Researcher: The target is UPF0346 protein FD40_GL000604, from Bacilli: MRQSFYQYLMTLRNPDSHTMIAEFANNAFNDQYFPKQMQDYEELSNYLELNGSYLPNMDVFDEAYRMYLDKMN

The starting nanobody, numbered sequentially: QVQLQESGGGLVMTGGSLRLSCAVSGRTDSIRILAWFRQAPGKEREFVSGMNLFVGITYSADSVKDRFTISRDKTKNTVYLQMNSLKPEDTAVYYCAARLYGGSGYKRSPDGYNYWGQGTQVTVSS

A model of the two together, with the target as the first chain:
Amino acid sequence: MRQSFYQYLMTLRNPDSHTMIAEFANNAFNDQYFPKQMQDYEELSNYLELNGSYLPNMDVFDEAYRMYLDKMN
Amino acid sequence: QVQLQESGGGLVMTGGSLRLSCAVSGRTDSIRILAWFRQAPGKEREFVSGMNLFVGITYSADSVKDRFTISRDKTKNTVYLQMNSLKPEDTAVYYCAARLYGGSGYKRSPDGYNYWGQGTQVTVSS
């Protein structure tokens, strides 16, 4: 059963958490243009490099994406 | 400090193949991405192919993704670019580059990379 990156990221939301991953998830929830069906790393990375001002750096995305890959194993 | 040294360039016929090597040394534990760029005469340095060492994913420019493959030998701290079906427009100086953890700038832009090799010339004749 395949899950999109966005679907996985939404499972990491925690409004009471201040971790960088939880904050990414919360901000992505509020990003109405987030490509919710996209699974490809490079396409997501390109979107976030251009539109993800809410990330402190792209290392946070890389960590979340690594967790997504580990989940889909 | 990270040191990068390319090798394997040369003259090759259209349709031929080459494998470039980049030896990586120094403080390698902070490297997030290893990538190849190229620069043809009179043109800007452009992204060719990259490997995100943390995520474990490779990616390439659309113009080469069917023909070029990036790979790595961890035991030798060496990254490779296998170039197949070479065309005259692939003629350029090829550079190995490293982006560190915590880096800024776009992954496909030269300003996203902290360390560079000296380059190796690839010439594709018709």
């Amino acid at each position: 059963m395949r899950q999109s990156f966005y679907q996985y990221l939404m499972t990491l939301r925690n409004p009471d958490s201040h971790t960088m991953i939880a904050e990414f998830a919360n901000n992505a929830f509020n990003d109405q243009y987030f490509p919710k069906q996209m699974q490809d790393y490079e396409e997501l990375s390109n979107y976030l490099e251009l539109n993800g001002s809410y990330l402190p750096n792209m290392d946070v995305f890389d960590e979340a994406y690594r967790m997504y890959l580990d989940k889909m194993n | 400090q990270v040191q990068l040294q390319e090798s394997g360039g040369g003259l090759v016929m259209t349709g031929g193949s080459l494998r470039l090597s980049c030896a990586v040394s120094g403080r390698t534990d902070s490297i997030r991405i290893l990538a190849w760029f190229r620069q043809a005469p009179g043109k800007e340095r452009e992204f060719v192919s990259g490997m995100n060492l943390f995520v474990g994913i490779t990616y390439s420019a659309d113009s080469v993704k069917d023909r070029f493959t990036i790979s790595r030998d961890k035991t030798k701290n060496t990254v490779y670019l296998q170039m197949n079906s070479l065309k005259p427009e692939d003629t350029a100086v090829y550079y190995c580059a490293a982006r560190l953890y915590g880096g800024s700038g776009y992954k496909r832009s030269p300003d996203g990379y902290n360390y560079w090799g000296q380059g190796t010339q690839v010439t594709v004749s018709s």

Modeller: All structures and binding outcomes here are computed predictions, not measurements.

Researcher: Are R32→W, K107→A and R108→N worth making in the binder? R32 forms salt bridges with target D59 and D62, the other two with E42. K107 also hydrogen-bonds to target S45 and E49.

Modeller: Probably not; binding is predicted to fall sharply. No reliable pose emerges. Removing three positive charges facing an acidic surface may be too costly.

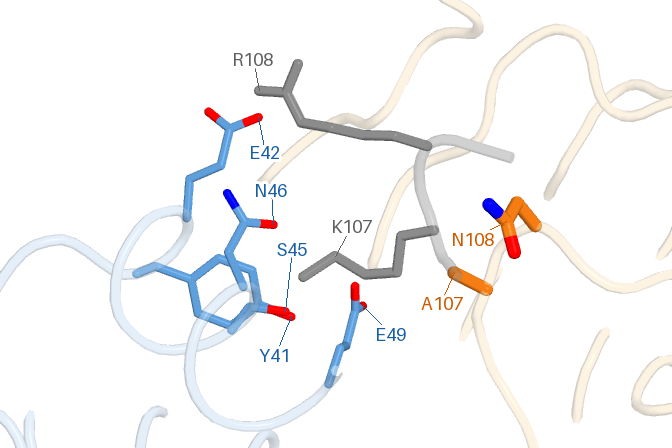
Binder K107→A and R108→N near target E42, S45 and E49, with old side chains gray, new ones orange and target residues blue. Only one of the repeated predictions is pictured each time, with dashes for its possible hydrogen bonds; some don't hold up in repeat predictions, and the text doesn't count them.

Researcher: Does the binder attach better with R32→Y and I57→M? R32 pairs with target D59 and D62, and I57 rests against target Y41.

Modeller: No, it is predicted to attach less well. Its placement is uncertain; losing arginine's salt bridges is one possible cause.

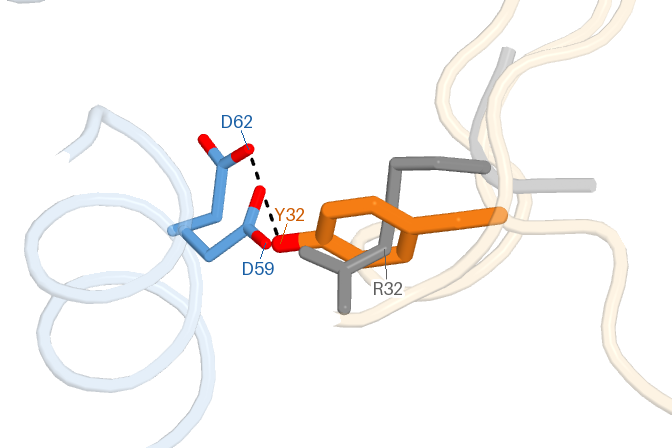
Binder R32→Y beside target D59 and D62.

Researcher: How do F54→W, G105→K and Y106→A affect complex formation? F54 lies against target D62, E63 and R66, G105 grazes E49, and Y106 covers E49 and L50.

Modeller: It is predicted to be disfavored. Without a dependable structure, I cannot separate the substitutions' effects.

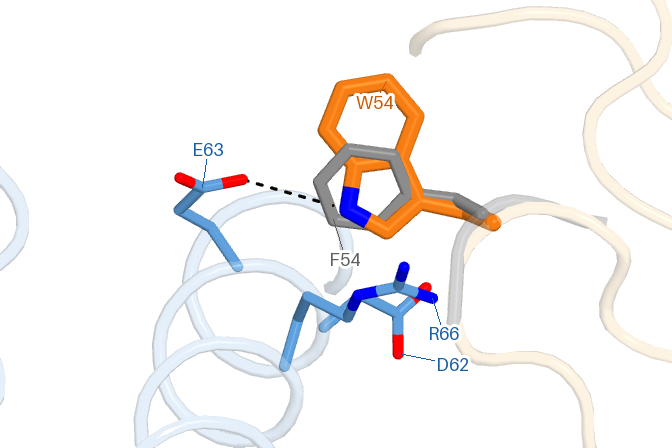
Binder F54→W beside target D62, E63 and R66.

Researcher: Does binding drop with F54→Y, G102→L and Y106→F? Both rings have those same contacts, and G102's backbone hydrogen-bonds to target D59.

Modeller: Yes, predicted binding drops, and the pose is unresolved. Leucine might disturb the backbone bond, though either ring change could contribute.

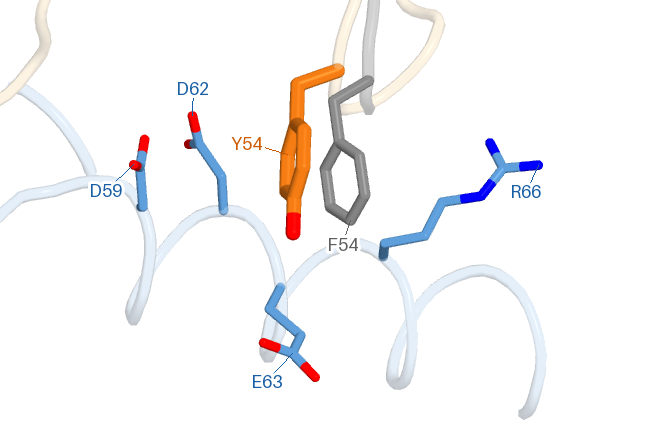
Binder F54→Y near target D62, E63 and R66.

Researcher: Are R32→I, F54→H and Y101→Q worthwhile? R32 and Y101 both touch target D59, while R32 and F54 meet D62.

Modeller: Probably not; weaker binding is expected. No clear pose results, but the binder again loses a charge that plausibly suits these aspartates.

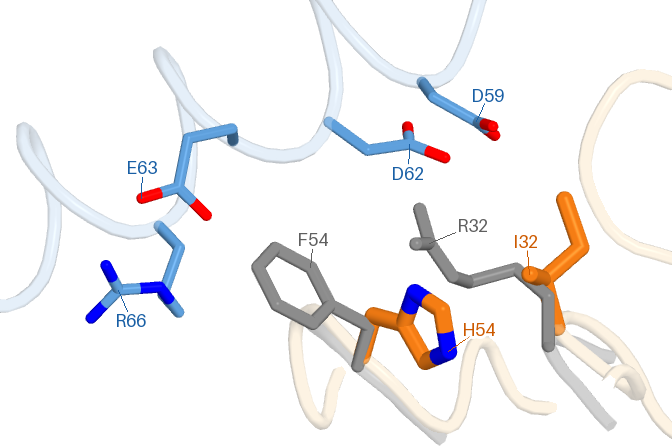
Binder F54→H and R32→I near target D59, D62, E63 and R66.

Researcher: Is attachment better with N52→H, G56→N and Y101→N? N52 hydrogen-bonds to target Y41 and D62, G56 has no stable contact, and Y101 leans on target D59.

Modeller: No, predicted attachment is poorer, so the starting design remains the incumbent. There are no trustworthy contacts to explain why.

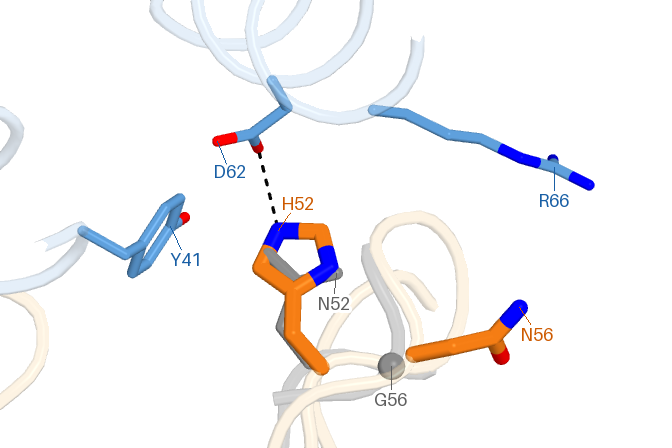
Binder N52→H and G56→N near target Y41, D62 and R66.

Researcher: What do G56→R and Y101→R do to complex formation? Of the old residues, only Y101 steadily touches the target, at D59.

Modeller: It is predicted to be favored, making this the incumbent. R56 finds no lasting partner and R101 only brushes target D59. Binder G103 gains a backbone hydrogen bond to target M58, while V55 loses packing against target Y65 and a hydrogen bond to R66. General attraction to the acidic surface may help.

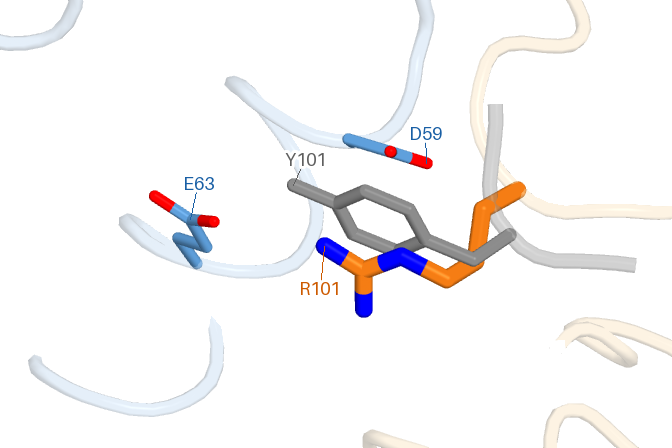
Binder Y101→R beside target D59 and E63.

Researcher: Does binding go down with N52→I and Y106→K? N52 bonds to target Y41 and D62; Y106 now sits against target N46 and E49.

Modeller: No, predicted binding rises greatly, and both substitutions are kept. I52 packs against target Y41, and K106 skims E49 and L50. Binder R32 leaves target D59 to contact M58 and hydrogen-bond to Y41. Hydrophobic packing on the tyrosine and extra positive charge could both contribute.

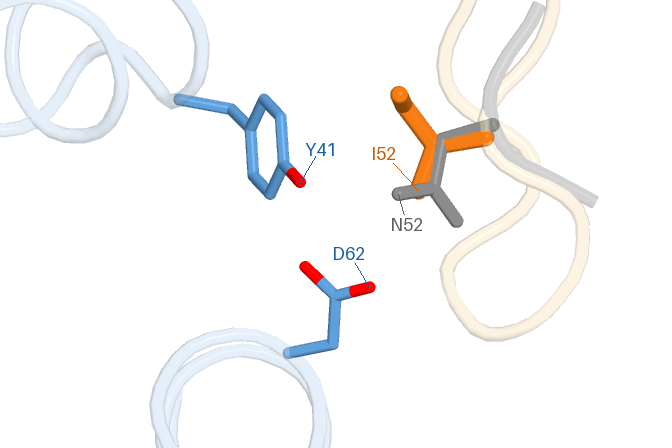
Binder N52→I beside target Y41 and D62.

Researcher: Are K107→Y and R108→W worth trying? K107 touches target E42, hydrogen-bonds to S45, N46 and E49, and forms a salt bridge with E49. R108 pairs with target E42.

Modeller: Probably not; a large loss of binding is predicted, with no convincing pose. An aromatic ring probably cannot reproduce lysine's polar network.

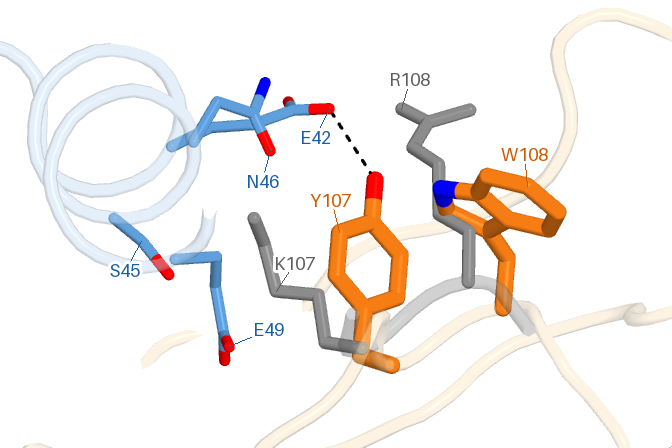
Binder K107→Y and R108→W near target E42, S45, N46 and E49.

Researcher: Does it attach better with F54→I, K107→I and N114→Q? F54 meets target D62, E63 and R66, K107 holds that network, and N114 has no regular partner.

Modeller: No, modelled attachment is much weaker. I54 retains only target D62, I107 only E42, and Q114 stays free. Binder G102 and G103 lose their backbone bonds. New salt bridges elsewhere, to target E49 and D59, apparently cannot compensate.

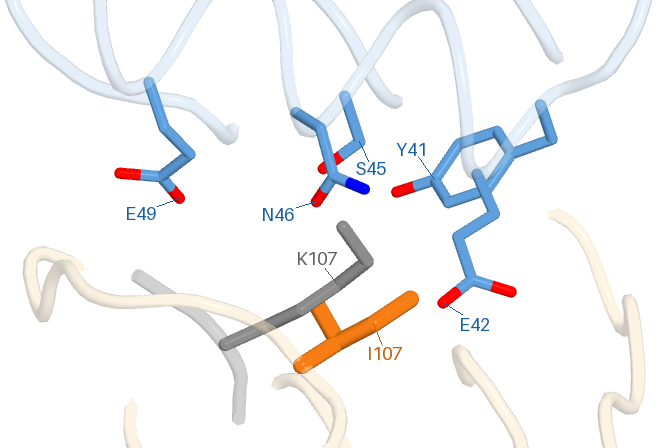
Binder K107→I near target E42, S45, N46 and E49.

Researcher: How does complex formation respond to G105→L and K106→E? Both old residues lightly touch target E49, and K106 also grazes L50.

Modeller: It is predicted to be strongly disfavored. L105 still grazes target E49, but E106 brings a negative charge close to it, and binder G103 loses its bond to target M58. Repulsion or a distorted loop could be responsible.

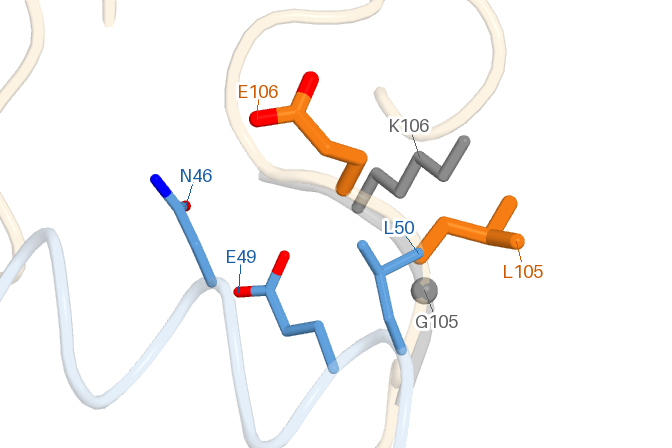
Binder K106→E and G105→L near target N46, E49 and L50.

Researcher: Does binding fall with F54→L, R56→D and R108→E? F54 covers target D62, E63 and R66, R56 sits near that same R66, and R108 pairs with target E42.

Modeller: No, it is predicted to rise, giving a new incumbent. L54 keeps the ring's partners, D56 has no steady contact, and binder V55 trades target D62 for L69. Relieving repulsion with target R66 may help, although E108 now lies near the like-charged target E42 and E49.

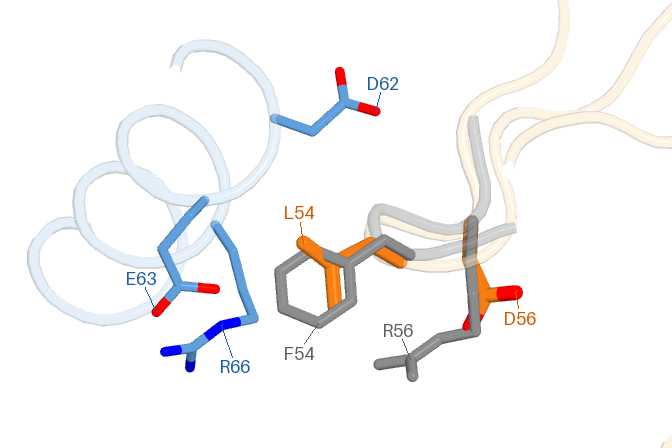
Binder F54→L and R56→D near target D62, E63 and R66.

Researcher: Are S109→D and D111→A worth adding? Neither old residue consistently contacts the target.

Modeller: Not for binding; little change is expected, and the incumbent stays. The replacements make no steady contact either, which probably explains it.

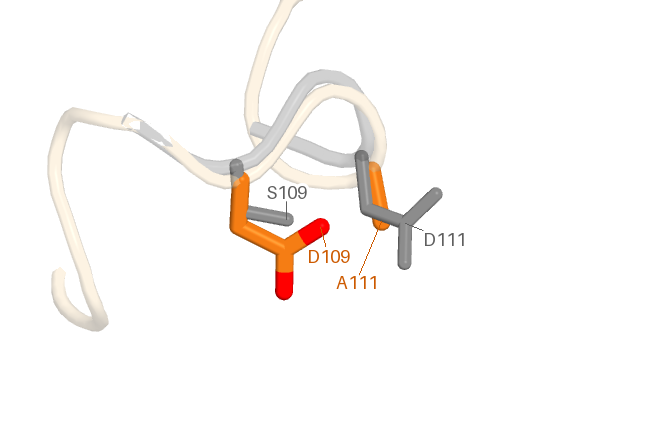
Binder S109→D and D111→A, with no target residue close enough to draw.

Researcher: Do I52→Y and V55→P improve attachment? Both old residues touch target Y41, and V55 also reaches Y65, R66 and L69.

Modeller: No, far poorer attachment is predicted, without a settled pose. Tyrosine may crowd this patch, or proline may bend the loop away.

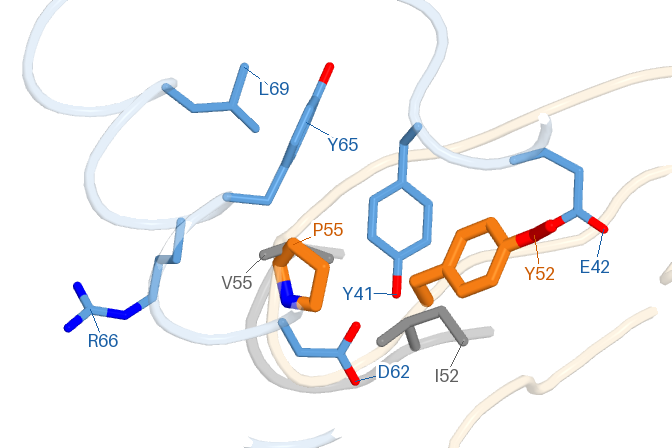
Binder V55→P and I52→Y near target Y41, Y65, R66 and L69.

Researcher: What happens to complex formation with E108→R, S109→D and D111→A? E108 is near target E42 and E49; the others lack stable contacts.

Modeller: It is predicted to be essentially unaffected, so the incumbent stands. R108 regains its salt bridge with target E42. Since the other two substitutions look neutral as a pair, that bridge seems to add little.

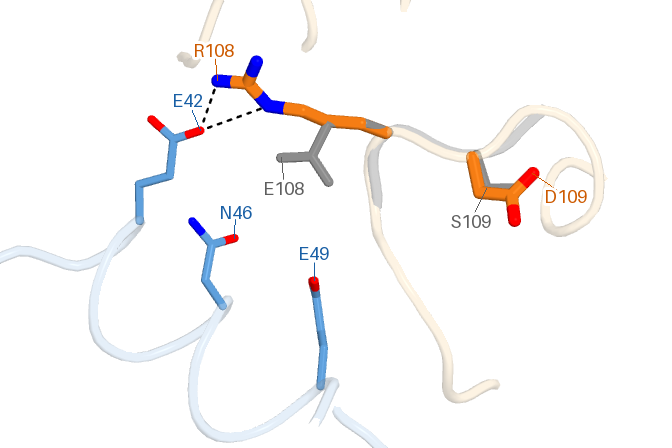
Binder E108→R and S109→D with target E42, N46 and E49.

Researcher: Does binding decline with R101→N and G102→L? R101 rests on target D59, which G102's backbone also bonds to.

Modeller: Yes, predicted binding declines steeply, and placement is unreliable. Both designs containing L102 lose ground, suggesting glycine suits this spot, though neither isolates it.

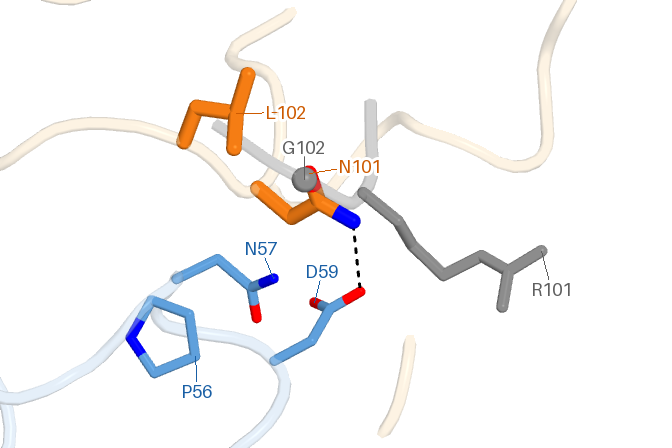
Binder R101→N and G102→L near target P56, N57 and D59.

Researcher: Are Y59→K and G103→V worth it? Binder Y59 lies against target E42, and G103 brushes target N57 and M58.

Modeller: Probably not; much weaker binding is expected. Binder K59 and K107 both gain salt bridges to target E42, but K107 loses its packing and backbone bond with E49. V103 makes no lasting contact. The added bulk may displace the loop.

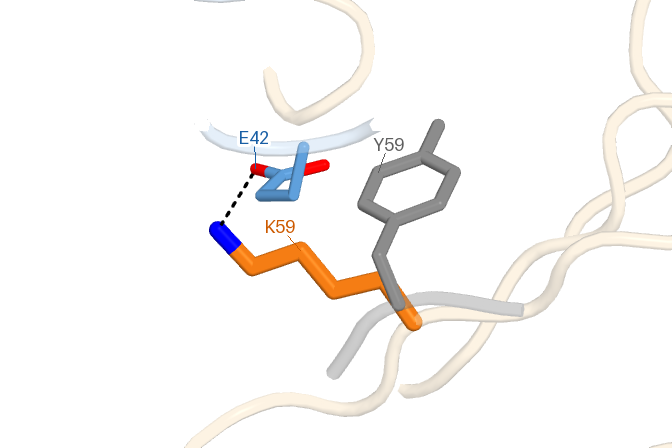
Binder Y59→K beside target E42.

Researcher: Does it attach better with I52→T, G103→I and E108→L? I52 touches target Y41, G103 skims N57 and M58, and E108 sits near E42 and E49.

Modeller: No, it is predicted to attach far less well. T52 contacts target Y41 and D62, I103 contacts target L55, N57 and M58, and L108 has no stable partner. The pose shifts, with binder L54 losing target D62 and R66, and binder V55 losing Y41. The new packing may come at CDR2's expense.

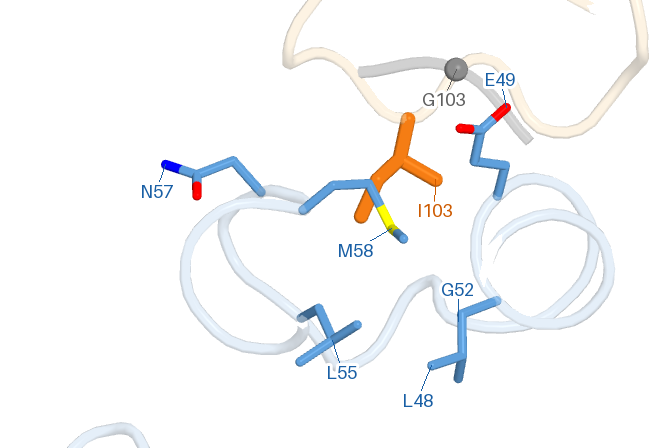
Binder G103→I near target L55, N57 and M58, with the old binder laid onto the new pose.

Researcher: Which design is best overall?

Modeller: The incumbent, carrying N52→I, F54→L, G56→D, Y101→R, Y106→K and R108→E, has a confidently modelled interface and is predicted to bind far better than the start: QVQLQESGGGLVMTGGSLRLSCAVSGRTDSIRILAWFRQAPGKEREFVSGMILLVDITYSADSVKDRFTISRDKTKNTVYLQMNSLKPEDTAVYYCAARLRGGSGKKESPDGYNYWGQGTQVTVSS

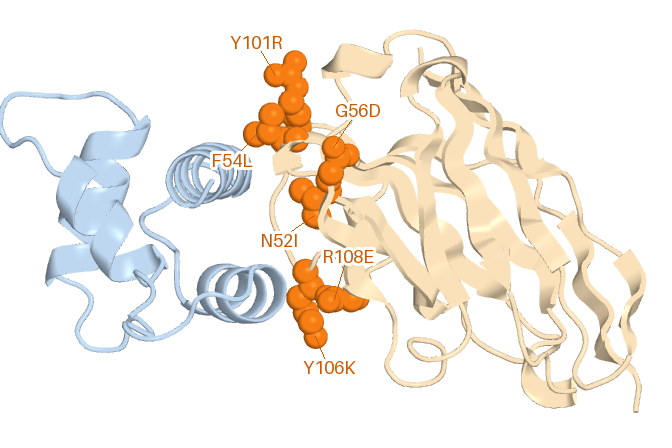
The whole final complex, target pale blue and binder pale orange, with side chains that differ from the start as orange spheres.

Researcher: What does this target want from a binder?

Modeller: The predictions favor aliphatic side chains in CDR2: binder I52, V55 and I57 over the target patch of Y41, Y65 and L69, with L54 against target D62, E63 and R66. They also favor well-placed positive charges: binder R32 at target D62, R101 beside D59, and K107 among S45, N46 and E49. Binder Y59 covers target E42, and glycines at binder 102 and 103 seem to let the backbone approach target D59 and M58. Binder 108 accepts either charge.

Because substitutions come in groups, individual roles remain inferences. Still, the predictions argue against replacing binder R32 or K107, adding bulk at 102 or 103, putting an acid at 106, or combining an aromatic at 52 with proline at 55.